The surface that this binder covered, on a protein phosphatase from Bacteroidota, brings together the target's N-terminal tail, a short stretch of strand, and a helix with its neighbouring loops. A 74-residue minibinder lay across it, using its third and fourth helices. All structures were computed, and each change was judged by how its predicted interface scored, not by experiment.

Target sequence: MKTMVLPFPRSYWVIPGKLLAGHIPTGENMEASEKKIKNLIECGIRTFINLQGKDEVNFEGVPFLNYQAILKKFEKEYKIKLSFNRLSIPDFGITSTKNMKKILDTIDKSIGQGKPVYVHCWGGIGRTGTVVSCFLLRHGMANHDNVFKMIEYLRRSDPENHRLSPETPEQFEFVKNWKE

Starting binder: MTFKEEFEKIVELDEEDAREQIIELLEKREGEAEENPEKSDSDKFLSEEDMDLVFYASGEYGPEIYKLGFKLYK

Co-folded model of the target and the binder:
């Protein structure tokens, strides 16, 4: 039986039960962040791919919460194994073909090991949309003529779906030119 | 029979048979849409509800049905 449940509104399934995408899985405080991470684990997520930079800050210059401690807490509590992978892409930017292949290979390997993946950036739109678009192209689930319409469908229940994904012209161009 | 009724019947089969029958259903609908351009969009194409059925099934049955379903989604 496949799940239709989302761990929170700012997320969307790319492959039901196997690949989920969305925004940073933290909240306004530790309790809210633990709840979001718990919800992800309860949806089956076992591998986290963080596309943000190590030293990335919000618009006020404040670093984002490093949620790895929360992952370690839940590994012990649930007696499960969780994976964390920082595979950064510059905010509002793109990455090399080599790094994108590495991100997609990491997703594919985790799914192949029976470990569902959550891939995210800060907003879950620009960098995340770039990765998801390339993933769909890699696997022939979309083509260059329909990939952005496919993203629109996948994000149909996201409260921020009025915003294009990917986000910047550079990101759209990266996806349009994506070939392996 | 509605798309949903046909789909729900097919997913009662064993996984490999169900996958094959979903592919056949989607290919049949594509052919009918191509051969009957005068029919309404609701008769030729999947609603969002119908597309959701295909999408969530693709987690079990594989990406081919996802690709086929989306060709019929307006």
């Amino acid at each position: 039986m496949k799940t239709m449940v989302l761990p929170f509104p700012r997320s969307y399934w790319v492959i039901p039960g196997k690949l989920l995408a969305g925004h940073i899985p933290t909240g306004e405080n530790m309790e809210a962040s633990e709840k979001k991470i718990k919800n992800l684990i309860e949806c089956g997520i076992r591998t986290f791919i963080n596309l943000q930079g190590k030293d990335e800050v919000n618009f006020e210059g404040v670093p984002f919460l490093n949620y790895q401690a929360i992952l370690k807490k839940f590994e012990k509590e649930y007696k499960i194994k969780l994976s964390f992978n920082r595979l950064s892409i510059p905010d509002f930017g793109i990455t090399s073909t080599k790094n994108m292949k590495k991100i997609l290979d990491t997703i594919d390997k985790s799914i192949g090991q029976g470990k569902p993946v959550y891939v995210h950036c800060w907003g879950g739109i620009g960098r995340t949309g770039t990765v998801v678009s390339c993933f769909l192209l890699r696997h022939g689930m979309a083509n260059h003529d329909n990939v952005f319409k496919m993203i629109e469908y996948l994000r149909r229940s996201d409260p921020e779906n009025h915003r294009l994904s990917p986000e910047t012209p550079e990101q759209f161009e990266f996806v349009k030119n994506w070939k392996e | 029979m509605t798309f949903k009724e046909e789909f729900e019947k097919i997913v009662e089969l064993d996984e490999e048979d169900a996958r094959e029958q979903i592919i056949e259903l989607l290919e049949k609908r594509e052919g009918e849409a191509e051969e009957n351009p005068e029919k309404s969009d609701s008769d030729k194409f999947l609603s969002e509800e119908d597309m959701d059925l295909v999408f969530y099934a693709s987690g079990e049955y594989g990406p081919e049905i996802y690709k086929l379903g989306f060709k019929l989604y307006k």

Below, residues numbered 48 to 74 belong to the binder, and all others to the target. Each trial was built on, and compared with, the current lead, initially the starting design.

The first trial, Phe55→Arg, sharply decreased predicted affinity. On the binder's third helix, Phe55 had nestled among the target's Trp13, Val14, Pro16, Tyr153 and Leu154. Arginine made hydrogen bonds to the Trp13 backbone and Tyr153, but brought a positive charge into this largely nonpolar pocket, close to Arg156. Repulsion and the cost of burying charge probably outweighed those bonds.

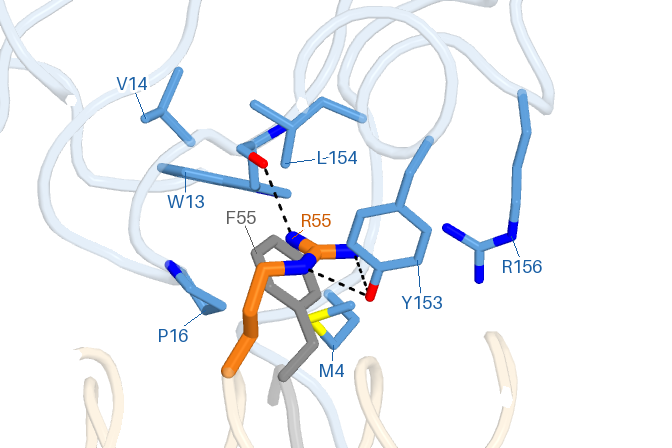
Phe55→Arg near the target's Trp13, Tyr153 and Arg156, with the old side chain gray, the new one orange and target residues blue. Throughout, dashed lines are the polar contacts of just the one model drawn; only those that persist from model to model count as bonds in the text.

Tyr56→His, one position along, was inferior by the score. Tyrosine had rested against the target's Met4 and Pro16, whereas histidine touched Met1 and Met4. Losing Pro16 may have mattered in this design.

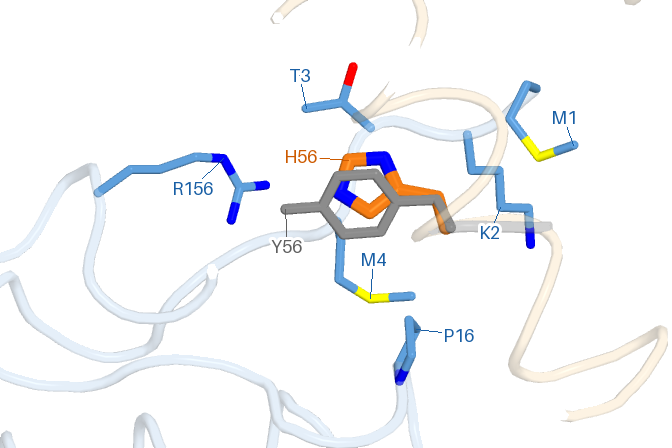
Tyr56→His beside the target's Met1, Met4 and Pro16.

With Phe55→His + Ala57→Tyr, predicted affinity increased, and the pair became the current lead. His55 kept most of the phenylalanine's contacts and added hydrogen bonds to the backbone of the target's Trp13 and Val14, as a small, polar, usually neutral ring can. Tyr57 hydrogen-bonded to Lys2, where alanine had made no lasting contact. Either substitution, or both, could have been responsible.

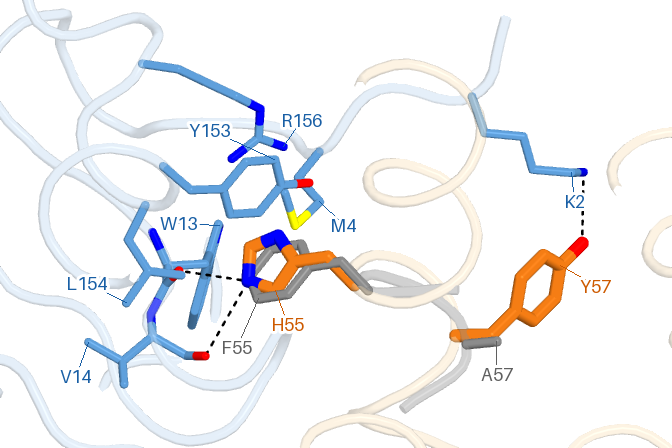
Phe55→His + Ala57→Tyr with the target's Lys2, Trp13, Val14 and Tyr153.

Tyr57→Lys + Lys67→Ala decreased predicted affinity. Lys57 found no stable partner, so the bond to the target's Lys2 disappeared, and His55 lost its bond to Val14. Position 67, on the fourth helix, only grazed Gly140 and Met141 before and after. The contacts pointed toward position 57, though neither substitution was tested alone.

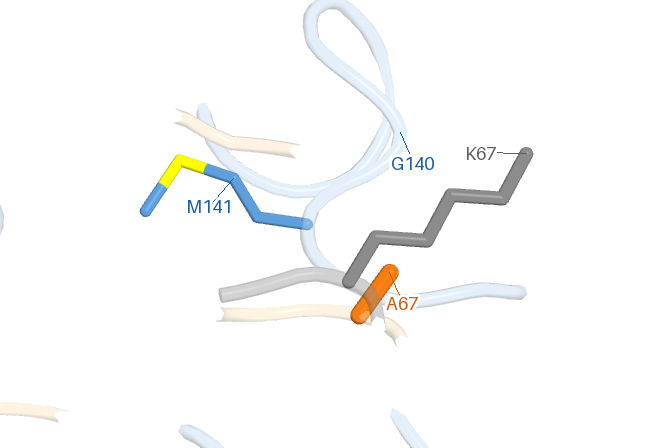
Lys67→Ala next to the target's Gly140 and Met141.

His55→Lys + Tyr73→Leu proved far inferior by the score. Leu73, on the fourth helix, preserved the contact with the target's Tyr153. Lys55 gave up the Val14 bond and the Leu154 contact, and placed a positive charge near Arg156. The resemblance to the arginine trial made it the likelier cause.

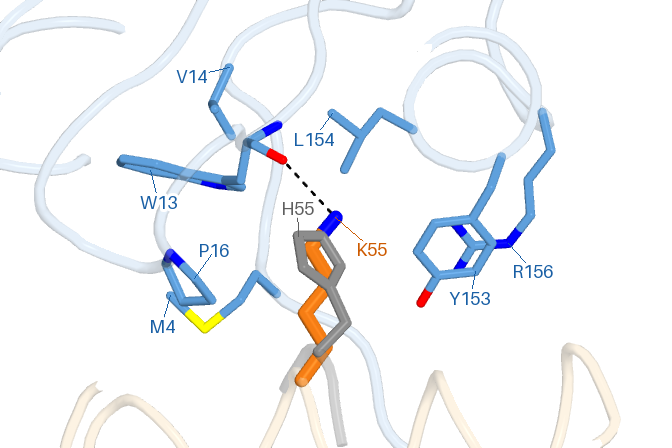
His55→Lys among the target's Trp13, Val14, Leu154 and Arg156.

After Met51→Pro + Tyr57→Asp, predicted affinity fell steeply, and the binder could not be placed reliably. Met51 had touched the target's Tyr153 and bonded to it through the backbone, while Tyr57 had reached Lys2. Proline lacks the amide hydrogen that a helix needs and may have distorted the third helix, but the aspartate could also have contributed.

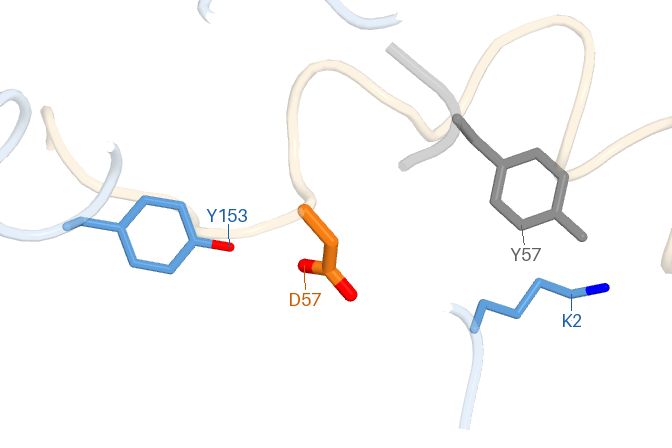
Tyr57→Asp with the target's Lys2 and Tyr153, the variant laid onto the earlier design's pose.

His55→Tyr, tried alone, was far inferior by the score. Tyrosine retained the bond to the target's Trp13 backbone but not to Val14, and the binder's Asp52 lost its backbone bond to Tyr153. The longer side chain probably fitted the pocket poorly.

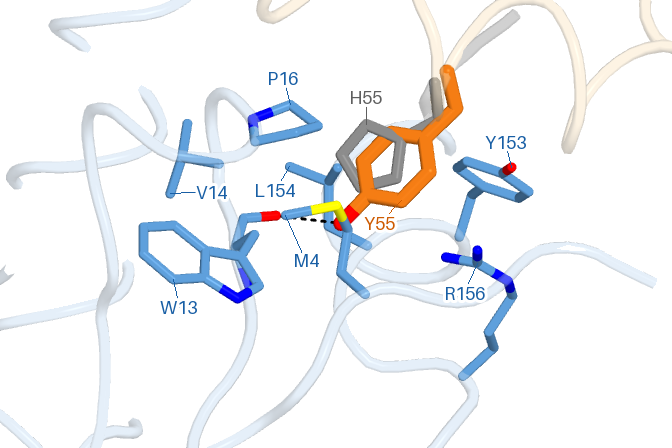
His55→Tyr amid the target's Trp13, Val14, Tyr153 and Arg156.

Asp52→Leu caused a large decrease in predicted affinity. From the third helix, Asp52 had formed a salt bridge with the target's Arg156 and hydrogen bonds with Tyr153. Leucine, similar in size but nonpolar, merely brushed both, suggesting that the carboxylate was an important anchor.

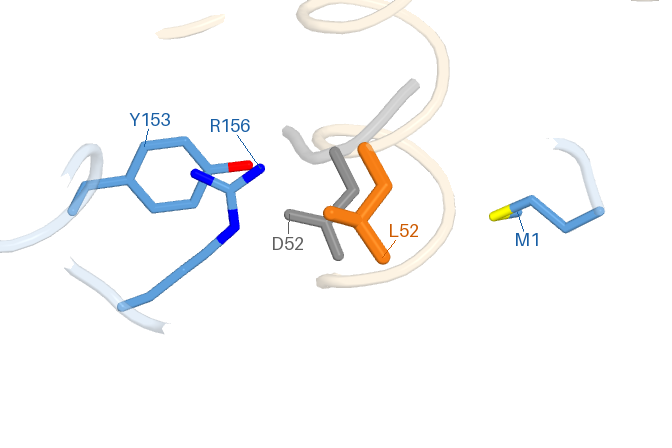
Asp52→Leu facing the target's Tyr153 and Arg156.

His55→Tyr + Gly59→Tyr also sharply decreased predicted affinity, leaving no trustworthy model of the complex. Gly59 had approached closely enough for its backbone to hydrogen-bond with the target's Lys18, so a large ring might have crowded that spot. However, Tyr55 was already damaging on its own.

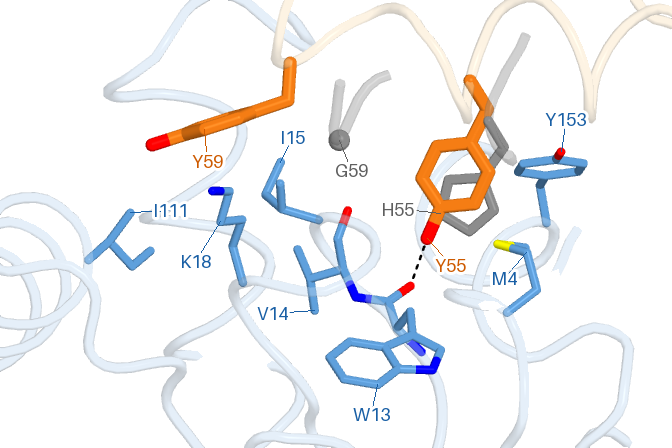
His55→Tyr + Gly59→Tyr near the target's Trp13, Val14 and Lys18.

Tyr56→Glu left predicted affinity essentially unchanged. In the current lead, Tyr56 lay along the target's Lys2, Thr3 and Met4, of which glutamate kept only Met4. Tyr57 lost its bond to Lys2, while His55 gained one to Arg156, perhaps in compensation.

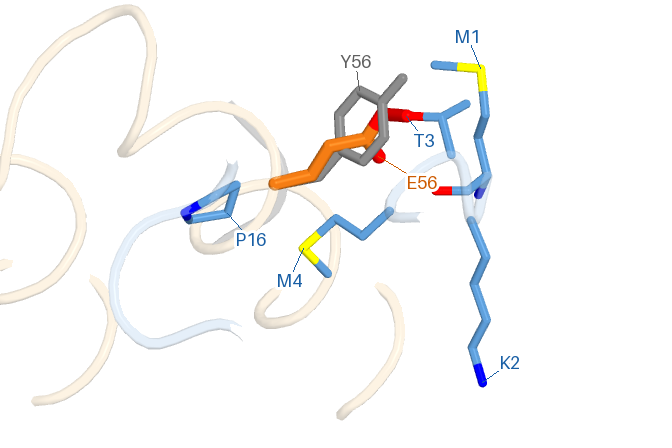
Tyr56→Glu against the target's Lys2, Thr3 and Met4.

Tyr56→Asn was likewise level with the current lead by the score. Asparagine exchanged the Thr3 and Met4 contacts for a hydrogen bond to the target's Lys2 backbone, and the binder's Glu60 formed a salt bridge with Lys2 as Tyr57 lost its bond there. The tail seemed able to settle in several comparable ways.

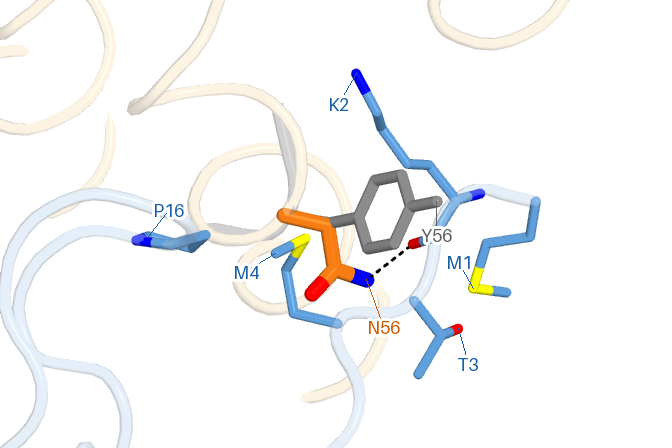
Tyr56→Asn alongside the target's Lys2, Thr3 and Met4.

For His55→Tyr + Lys74→Arg, predicted affinity decreased greatly. Tyr55 again lacked the bond to the target's Val14. At the binder's C-terminus, Arg74 lost the backbone bond that lysine had made to Lys149. The tyrosine could have accounted for the result, leaving arginine's effect uncertain.

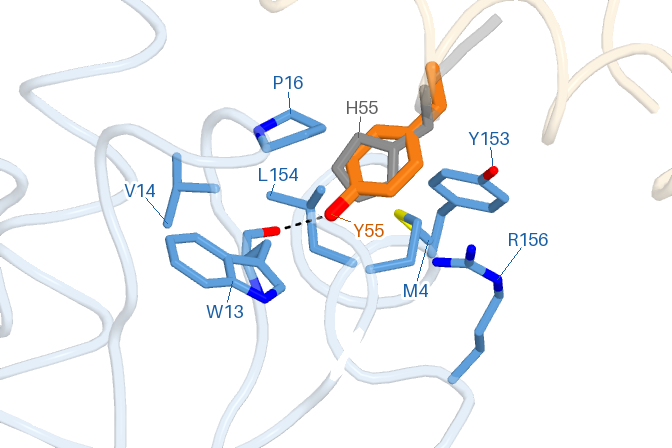
His55→Tyr with the target's Met4, Trp13, Val14 and Tyr153.

Tyr56→Leu was superior by the score and was carried forward. Leucine touched the same target residues as tyrosine: Lys2, Thr3 and Met4. Meanwhile, His55 bonded to Arg156, and the Glu60 salt bridge replaced Tyr57's bond to Lys2. Each new link had appeared before without benefit, so the gain may have come from having both while a compact nonpolar side chain kept contact along the tail.

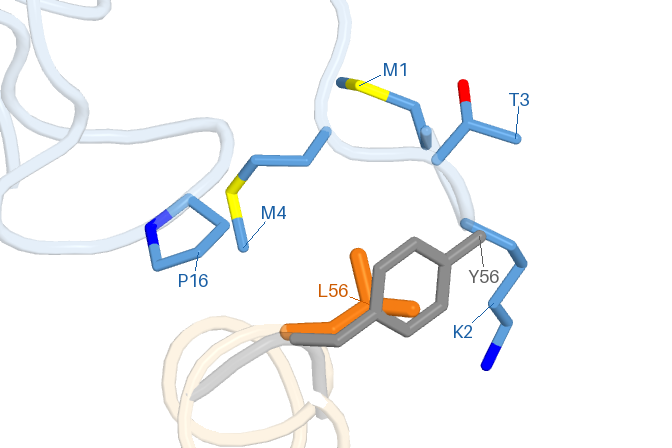
Tyr56→Leu along the target's Lys2, Thr3 and Met4.

Glu60→Tyr, on the third helix, decreased predicted affinity. The salt bridge to the target's Lys2 vanished, and tyrosine made no steady contact in its place. Leu56 also parted from Lys2 and Thr3, and Tyr57 from Lys2, suggesting that the charge pair had helped hold the tail.

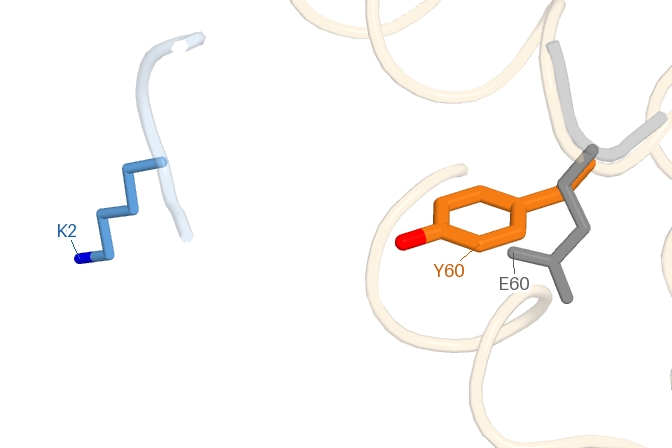
Glu60→Tyr near the target's Lys2.

Predicted affinity increased with Tyr66→Phe, which entered the current lead. This fourth-helix ring kept its contacts with the target's Met141, Met150 and Leu154, and now also reached Tyr153. Removing the hydroxyl probably let it sit more comfortably on a hydrophobic patch where that group had no bonding partner.

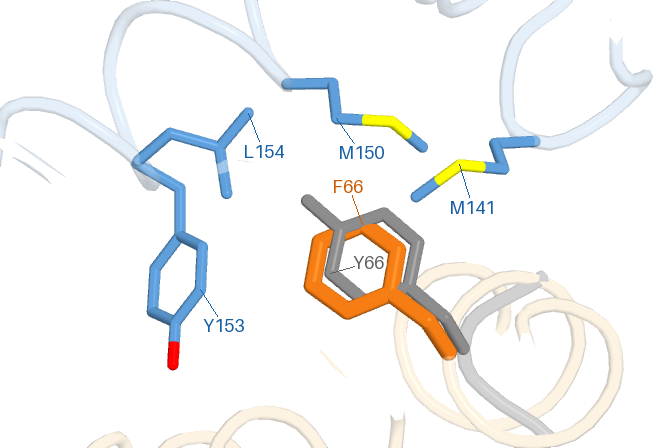
Tyr66→Phe among the target's Met141, Met150, Tyr153 and Leu154.

Met51→Leu scored about the same as the current lead and was not kept. Leucine reproduced both the contact and the backbone bond with the target's Tyr153, so either helix-friendly nonpolar residue appeared to serve.

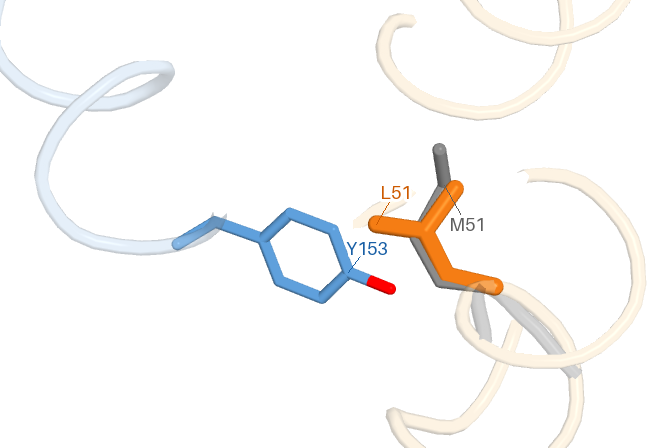
Met51→Leu beside the target's Tyr153.

The best design overall carried Phe55→His + Tyr56→Leu + Ala57→Tyr + Tyr66→Phe. It was far superior to the start by the score, with a confidently predicted interface.

Final binder: MTFKEEFEKIVELDEEDAREQIIELLEKREGEAEENPEKSDSDKFLSEEDMDLVHLYSGEYGPEIFKLGFKLYK

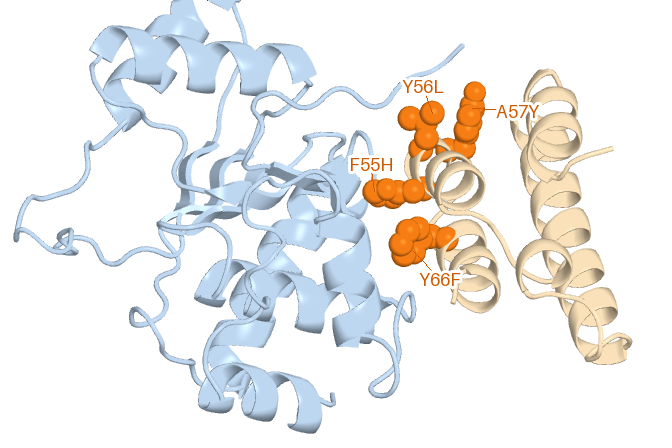
The whole final complex, with the target pale blue, the binder pale orange and side chains that differ from the start as orange spheres.

The predictions favor a binder that surrounds the target's Tyr153 and matches the chemistry on either side. Position 52 wants a carboxylate for Arg156 and Tyr153. Position 55 is best served, among the residues tried, by histidine, which can touch the pocket's nonpolar walls while bonding to the Trp13 and Val14 backbone. Phenylalanine at 66 suits the methionine-rich patch, alongside the untested Phe70, and methionine or leucine will do at 51. Along the target's tail, the predictions favor leucine at 56 and an acid at 60 for Lys2. Tyr57 also touches Lys2, though its own contribution was never isolated.

The predictions argue against positive charge or tyrosine at 55, and against removing the acids at 52 and 60. Proline at 51 and bulk at 59 are also suspect, although each was seen only in combination.